The target is an HPt domain-containing protein from Shimia.

Target sequence: MTHVTRLHFNEAVHVNEDELTRLYIKMDFRQAERLIIEAIDTLSQGLADAETAYGNDEERHLMAACRKIAKSAQRLGLDTLATVARDVRIAMHQQDRHASHATLARLMRLGEPSLRELWHIKAIQV

Starting binder: MPPSKYEQLGALIREYYDIIGRYAVKAAKIKKEKVSKEEEEAVNKLVEKLKKEAMKKHDEIFA

The two are predicted to dock like this:
């Protein structure tokens, strides 16, 4: 029997599709698709960067990774993830190592479920 | 260095979103023009099948 991580058991992660819908209204589907794919690439790279920078205790690189995560997650309607990424940056700016560690742990826990929710967005279901 | 699981997931999402996005555009055009309900339904079923395949691969990356 495989192990299953249930998203409804953890923090609920929902895509705010208003942001994505706004893109499809403003431009044709191919242009919106390219912007969405770019945001996904930026988000996944930002999460990978954050994981590496945390493992190497590289504060400046971690700060830059969280900026990328916050911007790309907001573009994708992943509001919770964007908020947590901003909280990491706030905690690090305040030099609060305990808050920085706690918010980063939350960010890393939310990363995979947030990306998984992108498969359910209504904009690509039509 | 091997790519992280996040980089692997990003590549997977990018690949499938590109394919699914093209079909979503086709389905929206069919619906807007009201040309064929059967063709619209077939495209939507293909999109759902592709999403299921992608989610299975996603779970395998993070297994």

All structures and binding outcomes here are computed predictions, and none has been measured in an experiment.

## Trial 1

Tyr6Phe + Ile13Leu + Asp18Ser + His58Phe comes out behind the starting design in the prediction. Binder Tyr6 and His58 give up the groups that hydrogen-bond to the target's Met108 backbone and Glu112, respectively. That may matter, but the variant cannot be placed reliably.

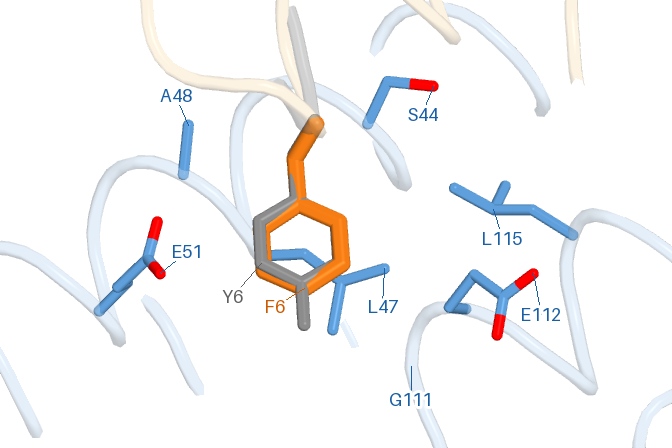
Tyr6Phe beside target Leu47, Ala48 and Glu51, with the old side chain gray, the new one orange and target residues blue. Each close-up shows one of several predicted models, with close polar atoms joined by dashes; some don't hold up in repeat predictions, and the text doesn't count them.

## Trial 2

Leu9Ala greatly improves the modelled interface and becomes the incumbent. The leucine rests against target Leu115, which alanine only grazes. Binder Tyr6 now reaches Leu115, although hydrogen bonds to target Met108 and Gln45 disappear. The smaller residue may let the first helix settle more comfortably.

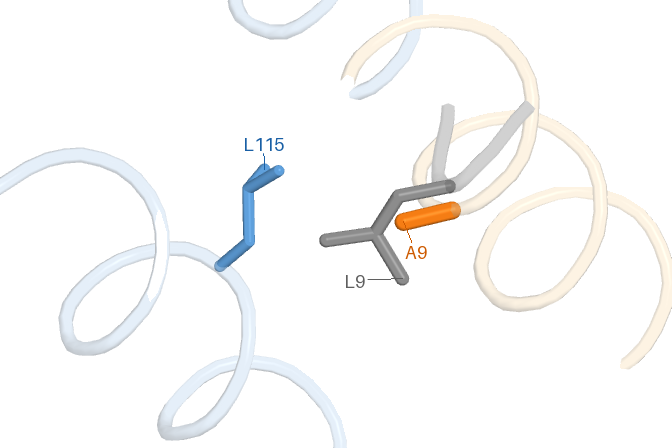
Leu9Ala next to target Leu115.

## Trial 3

Gly10His + Arg14Tyr + Gly21Asn + Asn44Ala has a strongly negative predicted effect. In the incumbent, Gly10 lies near target Ile40 and Ser44, and Arg14 meets target Ile37 and Asp41. Crowding and lost charge pairing are possible causes, but the new geometry is uncertain.

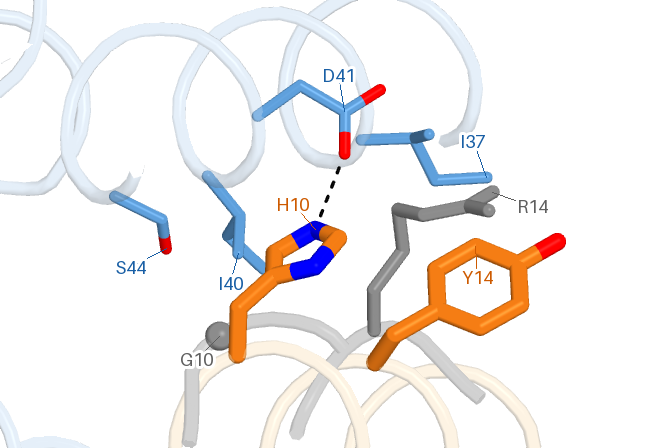
Arg14Tyr and Gly10His with target Ile37, Ile40, Asp41 and Ser44.

## Trial 4

Ser4Asp + Ile13Phe + Tyr17Phe + Ile20Val is expected to enhance affinity, and all four mutations carry forward. Binder Phe13 keeps target Ile40, Leu118 and Trp119 as neighbours and trades Leu115 for Ile124. Position 17 loses its hydrogen bonds to the target backbone and lies against target Glu33, Ile36, Ile37 and Ile124. Better hydrophobic packing may outweigh the lost contacts at position 20 and the placing of binder Asp4 near the like charge of target Glu51.

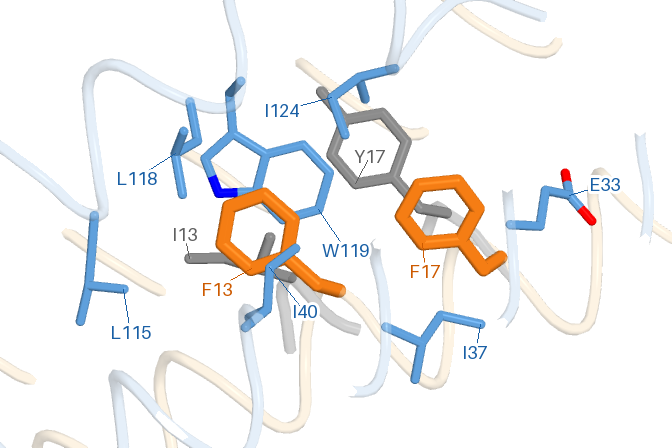
Tyr17Phe and Ile13Phe among target Ile37, Ile40, Leu118 and Trp119.

## Trial 5

With Met55Lys, the modelled interface deteriorates sharply. This second-helix methionine covers target Trp119 and His120, whereas lysine keeps only Trp119 and the binder shifts. A charged tip seems poorly suited to these rings.

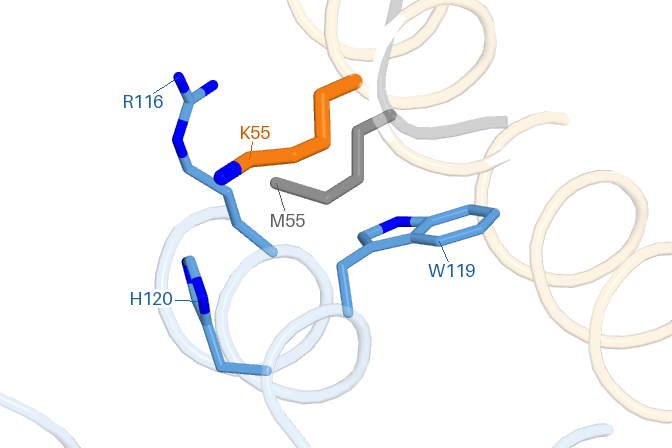
Met55Lys near target Arg116, Trp119 and His120.

## Trial 6

Gly10Asn + Phe17Tyr + His58Glu falls far behind in the prediction. Binder His58 hydrogen-bonds to target Glu112, which a glutamate would plausibly repel. Without a dependable model of the complex, the cause stays open.

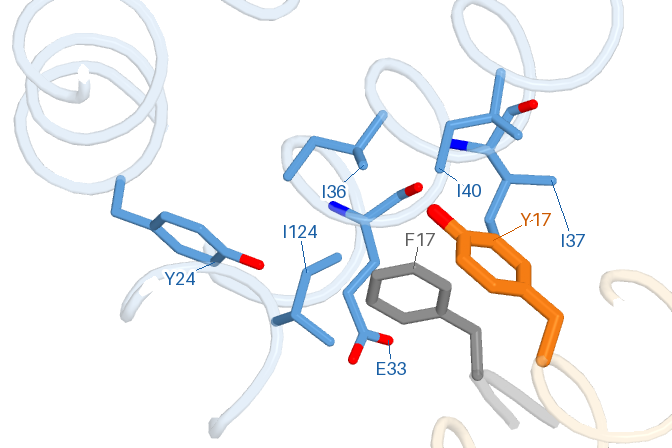
Phe17Tyr, overlaid on the incumbent's pose, near target Glu33, Ile36 and Ile37.

## Trial 7

Gly21Ser leaves predicted binding essentially unchanged, so the incumbent stays. Both residues only brush target Glu33, and the added hydroxyl finds no steady partner on the target.

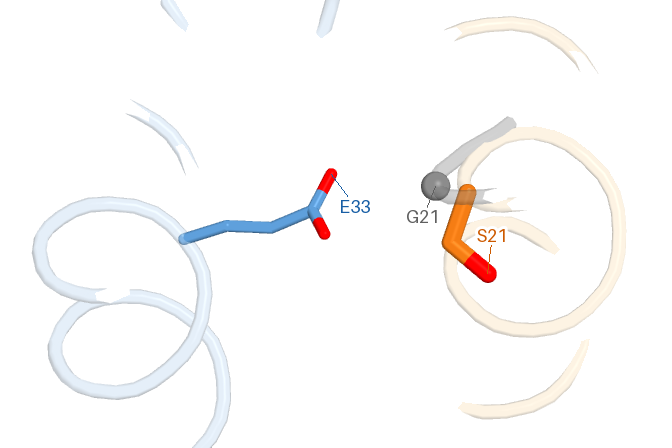
Gly21Ser beside target Glu33.

## Trial 8

Phe17Pro + His58Phe + Asp59Ser is expected to reduce affinity. Binder Phe58 reaches target Trp119 but loses the hydrogen bond to Glu112, and position 59 trades a salt bridge with target Arg116 for a hydrogen bond. Binder Pro17 retains only target Ile37 and may strain its helix. The binder also moves, so several causes are possible.

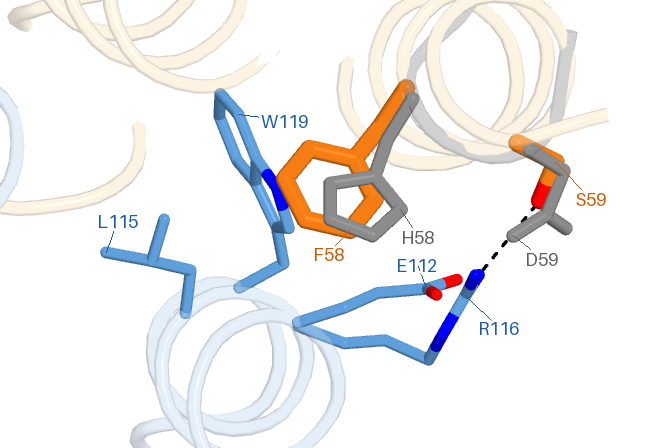
His58Phe and Asp59Ser facing target Glu112, Arg116 and Trp119.

## Trial 9

Glu7Lys + Tyr16Phe + Phe17Arg + Ala54Gly comes out about level in the prediction and is not kept. In a shifted pose, binder Arg17 forms a salt bridge with target Glu33 and hydrogen bonds to Tyr24 and the Ala123 backbone. These may offset the hydrogen bonds that positions 7 and 16 lose to target Gln45 and Ile124.

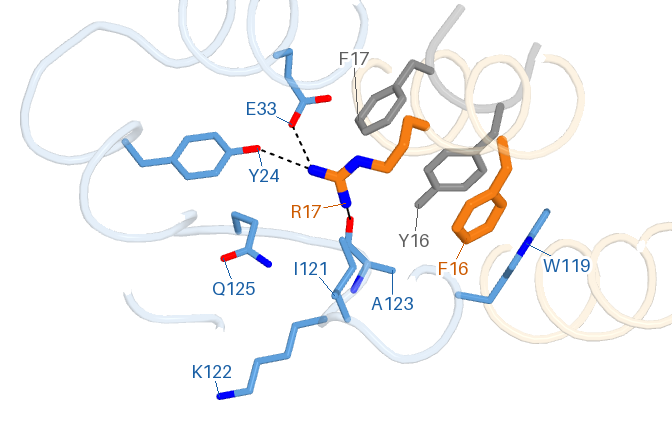
Phe17Arg and Tyr16Phe with target Tyr24, Glu33, Trp119 and Ala123.

## Trial 10

For Tyr16Glu, the predicted effect is negative. Glutamate still touches target Trp119, but the hydrogen bond to the target's Ile124 backbone is gone. An acid is probably a poorer neighbour for tryptophan than an aromatic ring is.

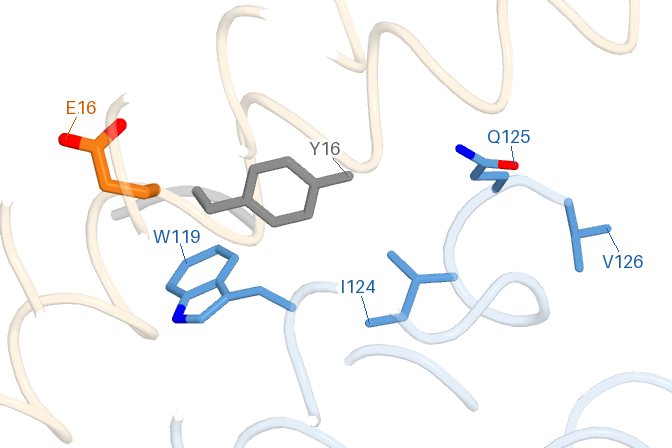
Tyr16Glu near target Trp119 and Ile124.

## Trial 11

Tyr16Val + Lys51Leu + Met55Trp makes the modelled interface deteriorate badly. Binder positions 16 and 51 lose hydrogen bonds to the target backbone at Ile124 and Trp119, respectively. Binder Trp55 adds contact with target Arg116, apparently too little to compensate.

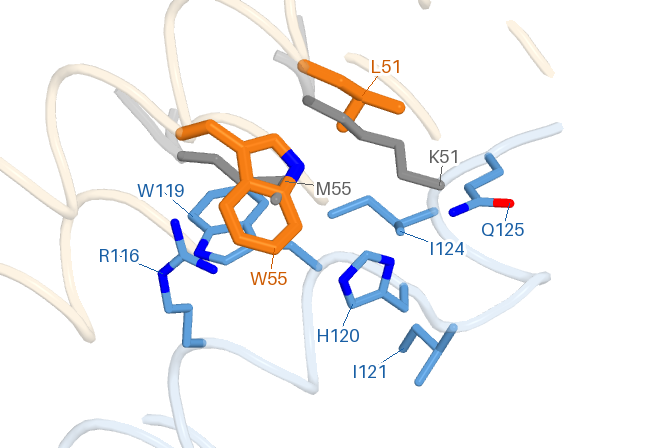
Met55Trp and Lys51Leu around target Arg116, Trp119, His120 and Gln125.

## Trial 12

Asp4Lys + Phe13Val + Val25Gln is expected to reduce affinity greatly. Valine probably cannot fill the space that binder Phe13 occupies among target Ile40, Leu118, Trp119 and Ile124. The variant's placement is too uncertain to confirm this.

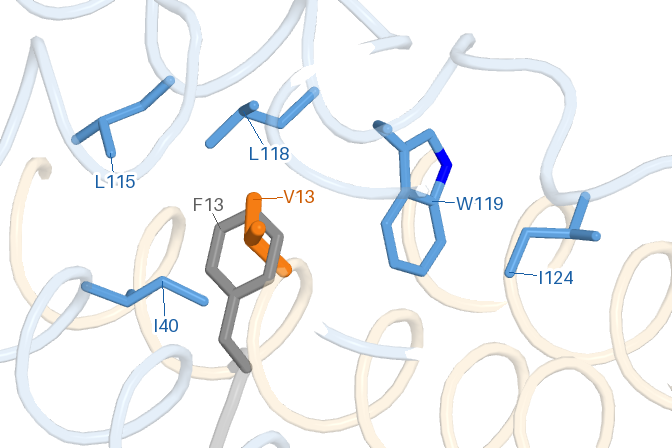
Phe13Val among target Ile40, Leu118, Trp119 and Ile124.

## Trial 13

Arg14Glu + Glu48Asp + Lys51Met ends up far behind in the prediction. Reversing the charge at binder position 14 removes the salt bridge with target Asp41. Binder Met51 stays against target Trp119 but cannot donate lysine's hydrogen bond to its backbone. Position 48 has little contact to lose.

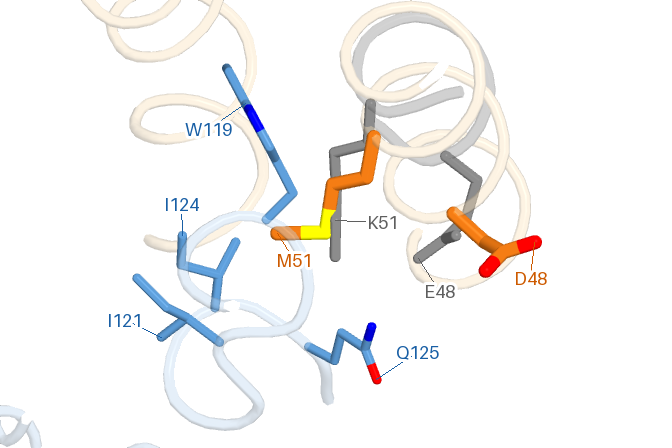
Lys51Met and Glu48Asp near target Trp119, Ile124 and Gln125.

## Trial 14

Phe13Ala has a large negative effect on predicted binding. Alanine keeps contact with target Trp119 but no longer reaches Ile40, Leu118 or Ile124, and binder Phe17 rearranges toward target Ile40. This single mutation supports the idea that the hydrophobic patch needs a substantial side chain.

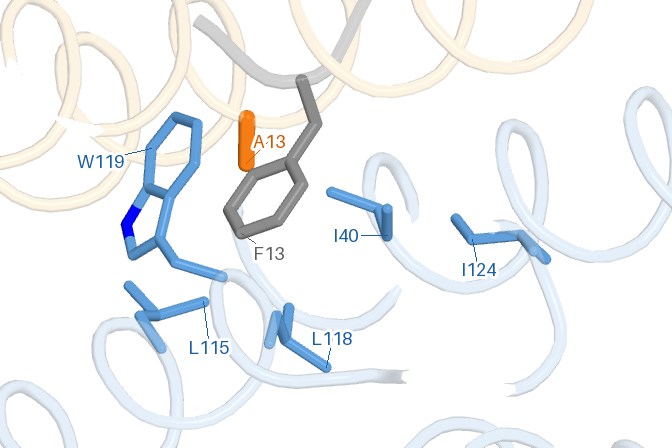
Phe13Ala with target Ile40, Leu118, Trp119 and Ile124.

## Trial 15

With Tyr6Gly + Tyr16Phe + Gly21Lys, the modelled interface deteriorates severely. Binder Tyr6 spans target Leu47, Ala48, Glu51, Met108 and Gly111. Glycine removes that ring and may loosen the helix, though no trustworthy arrangement emerges and the other mutations may contribute.

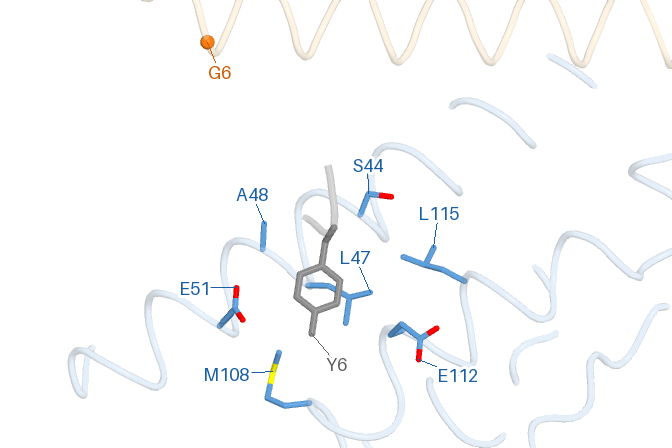
Tyr6Gly, overlaid on the incumbent's pose, near target Leu47, Ala48, Glu51 and Met108.

## Trial 16

Phe17Ser + Val20Phe + Arg22Pro comes out far ahead in the prediction and becomes the incumbent. Binder Ser17 gives up the ring's hydrophobic contacts and hydrogen-bonds to target Glu33. Positions 20 and 22 previously lack steady partners, but now the phenylalanine meets target Ile36 and Ile121, and the proline target Ile121 and Ile124. The binder shifts, and its Tyr16 loses the hydrogen bond to target Ile124. Together the mutations seem to match polar and nonpolar surfaces better, though none can be credited alone.

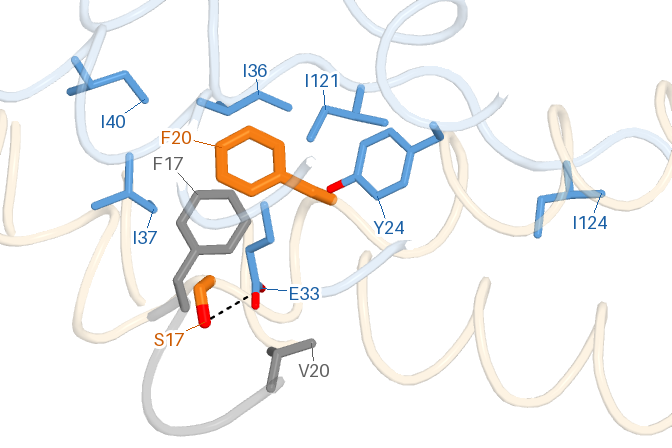
Phe17Ser and Val20Phe with target Glu33, Ile36 and Ile121.

## Trial 17

Phe13Trp + Ala27Tyr + His58Ile is expected to cut affinity sharply. Binder Trp13 gains no new partners, and position 27 loses its contacts with target Tyr24 and Ile25, perhaps because tyrosine is too large. Binder Ile58 keeps target Arg116 but loses Leu115 and the hydrogen bond to Glu112. Binder Ser17 also parts from target Glu33.

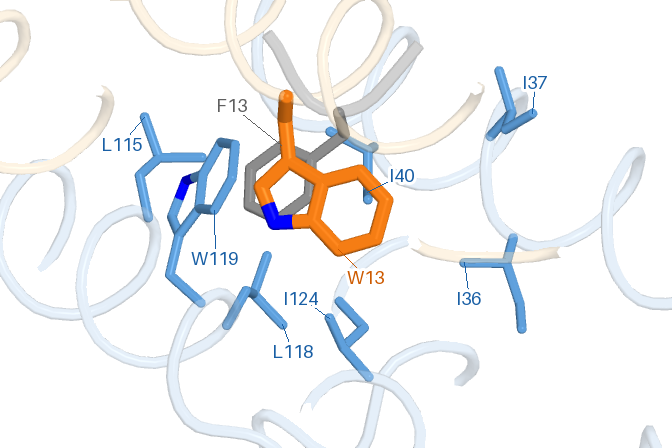
Phe13Trp among target Ile40, Leu118 and Trp119.

## Trial 18

Glu7Lys + Ile19Val + Pro22Ser has a roughly neutral predicted effect, and the incumbent stands. Binder Val19 preserves contact with target Trp119 and Ile121, while positions 7 and 22 now only skim the surface. A new salt bridge from binder Lys26 to target Glu17 may make up the difference.

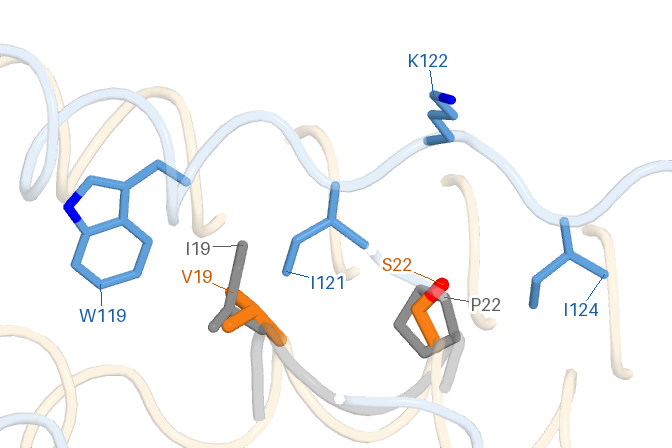
Ile19Val and Pro22Ser near target Trp119, Ile121 and Ile124.

## The best design

The design from trial 16 is the overall best, far ahead of the start in the prediction. It carries Ser4Asp + Leu9Ala + Ile13Phe + Tyr17Ser + Ile20Phe + Arg22Pro.

Final binder: MPPDKYEQAGALFREYSDIFGPYAVKAAKIKKEKVSKEEEEAVNKLVEKLKKEAMKKHDEIFA

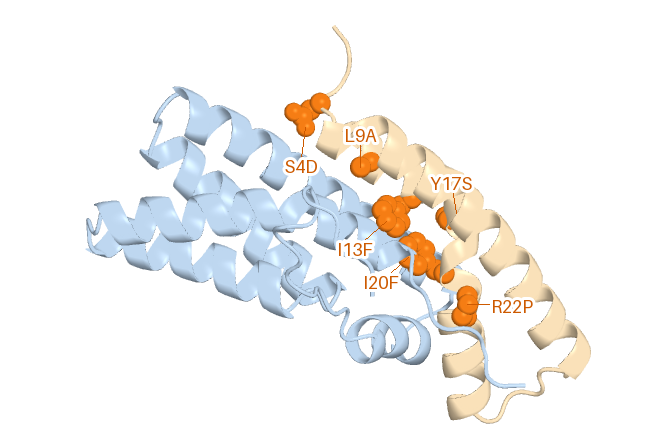
The whole final complex, with the target pale blue, the binder pale orange and side chains that differ from the start as orange spheres.

## What this target wants

On the binder's first helix, the predictions favor a small residue at position 9 and phenylalanine at 13, against target Ile40, Leu118 and Trp119. They also prefer tyrosine to glutamate at 16, beside target Trp119. Single mutations support these three choices. Combined mutations suggest keeping binder Tyr6 against target Leu47 and Met108, and binder Arg14 paired with target Asp41. Binder Ser17, Phe20 and Pro22 are favored as a set, offering a hydroxyl to target Glu33 and nonpolar surface to target Ile36, Ile121 and Ile124.

On the second helix, the predictions favor methionine at 55, over target Trp119 and His120. Less directly, they support binder His58 and Asp59 as polar partners for target Glu112 and Arg116.

The clearest things to avoid are leucine at binder position 9, alanine at 13, glutamate at 16 and lysine at 55. Enlarging binder Gly10 or Ala27 and replacing Tyr6, Arg14 or His58 also look unfavorable, though these changes appear only alongside others.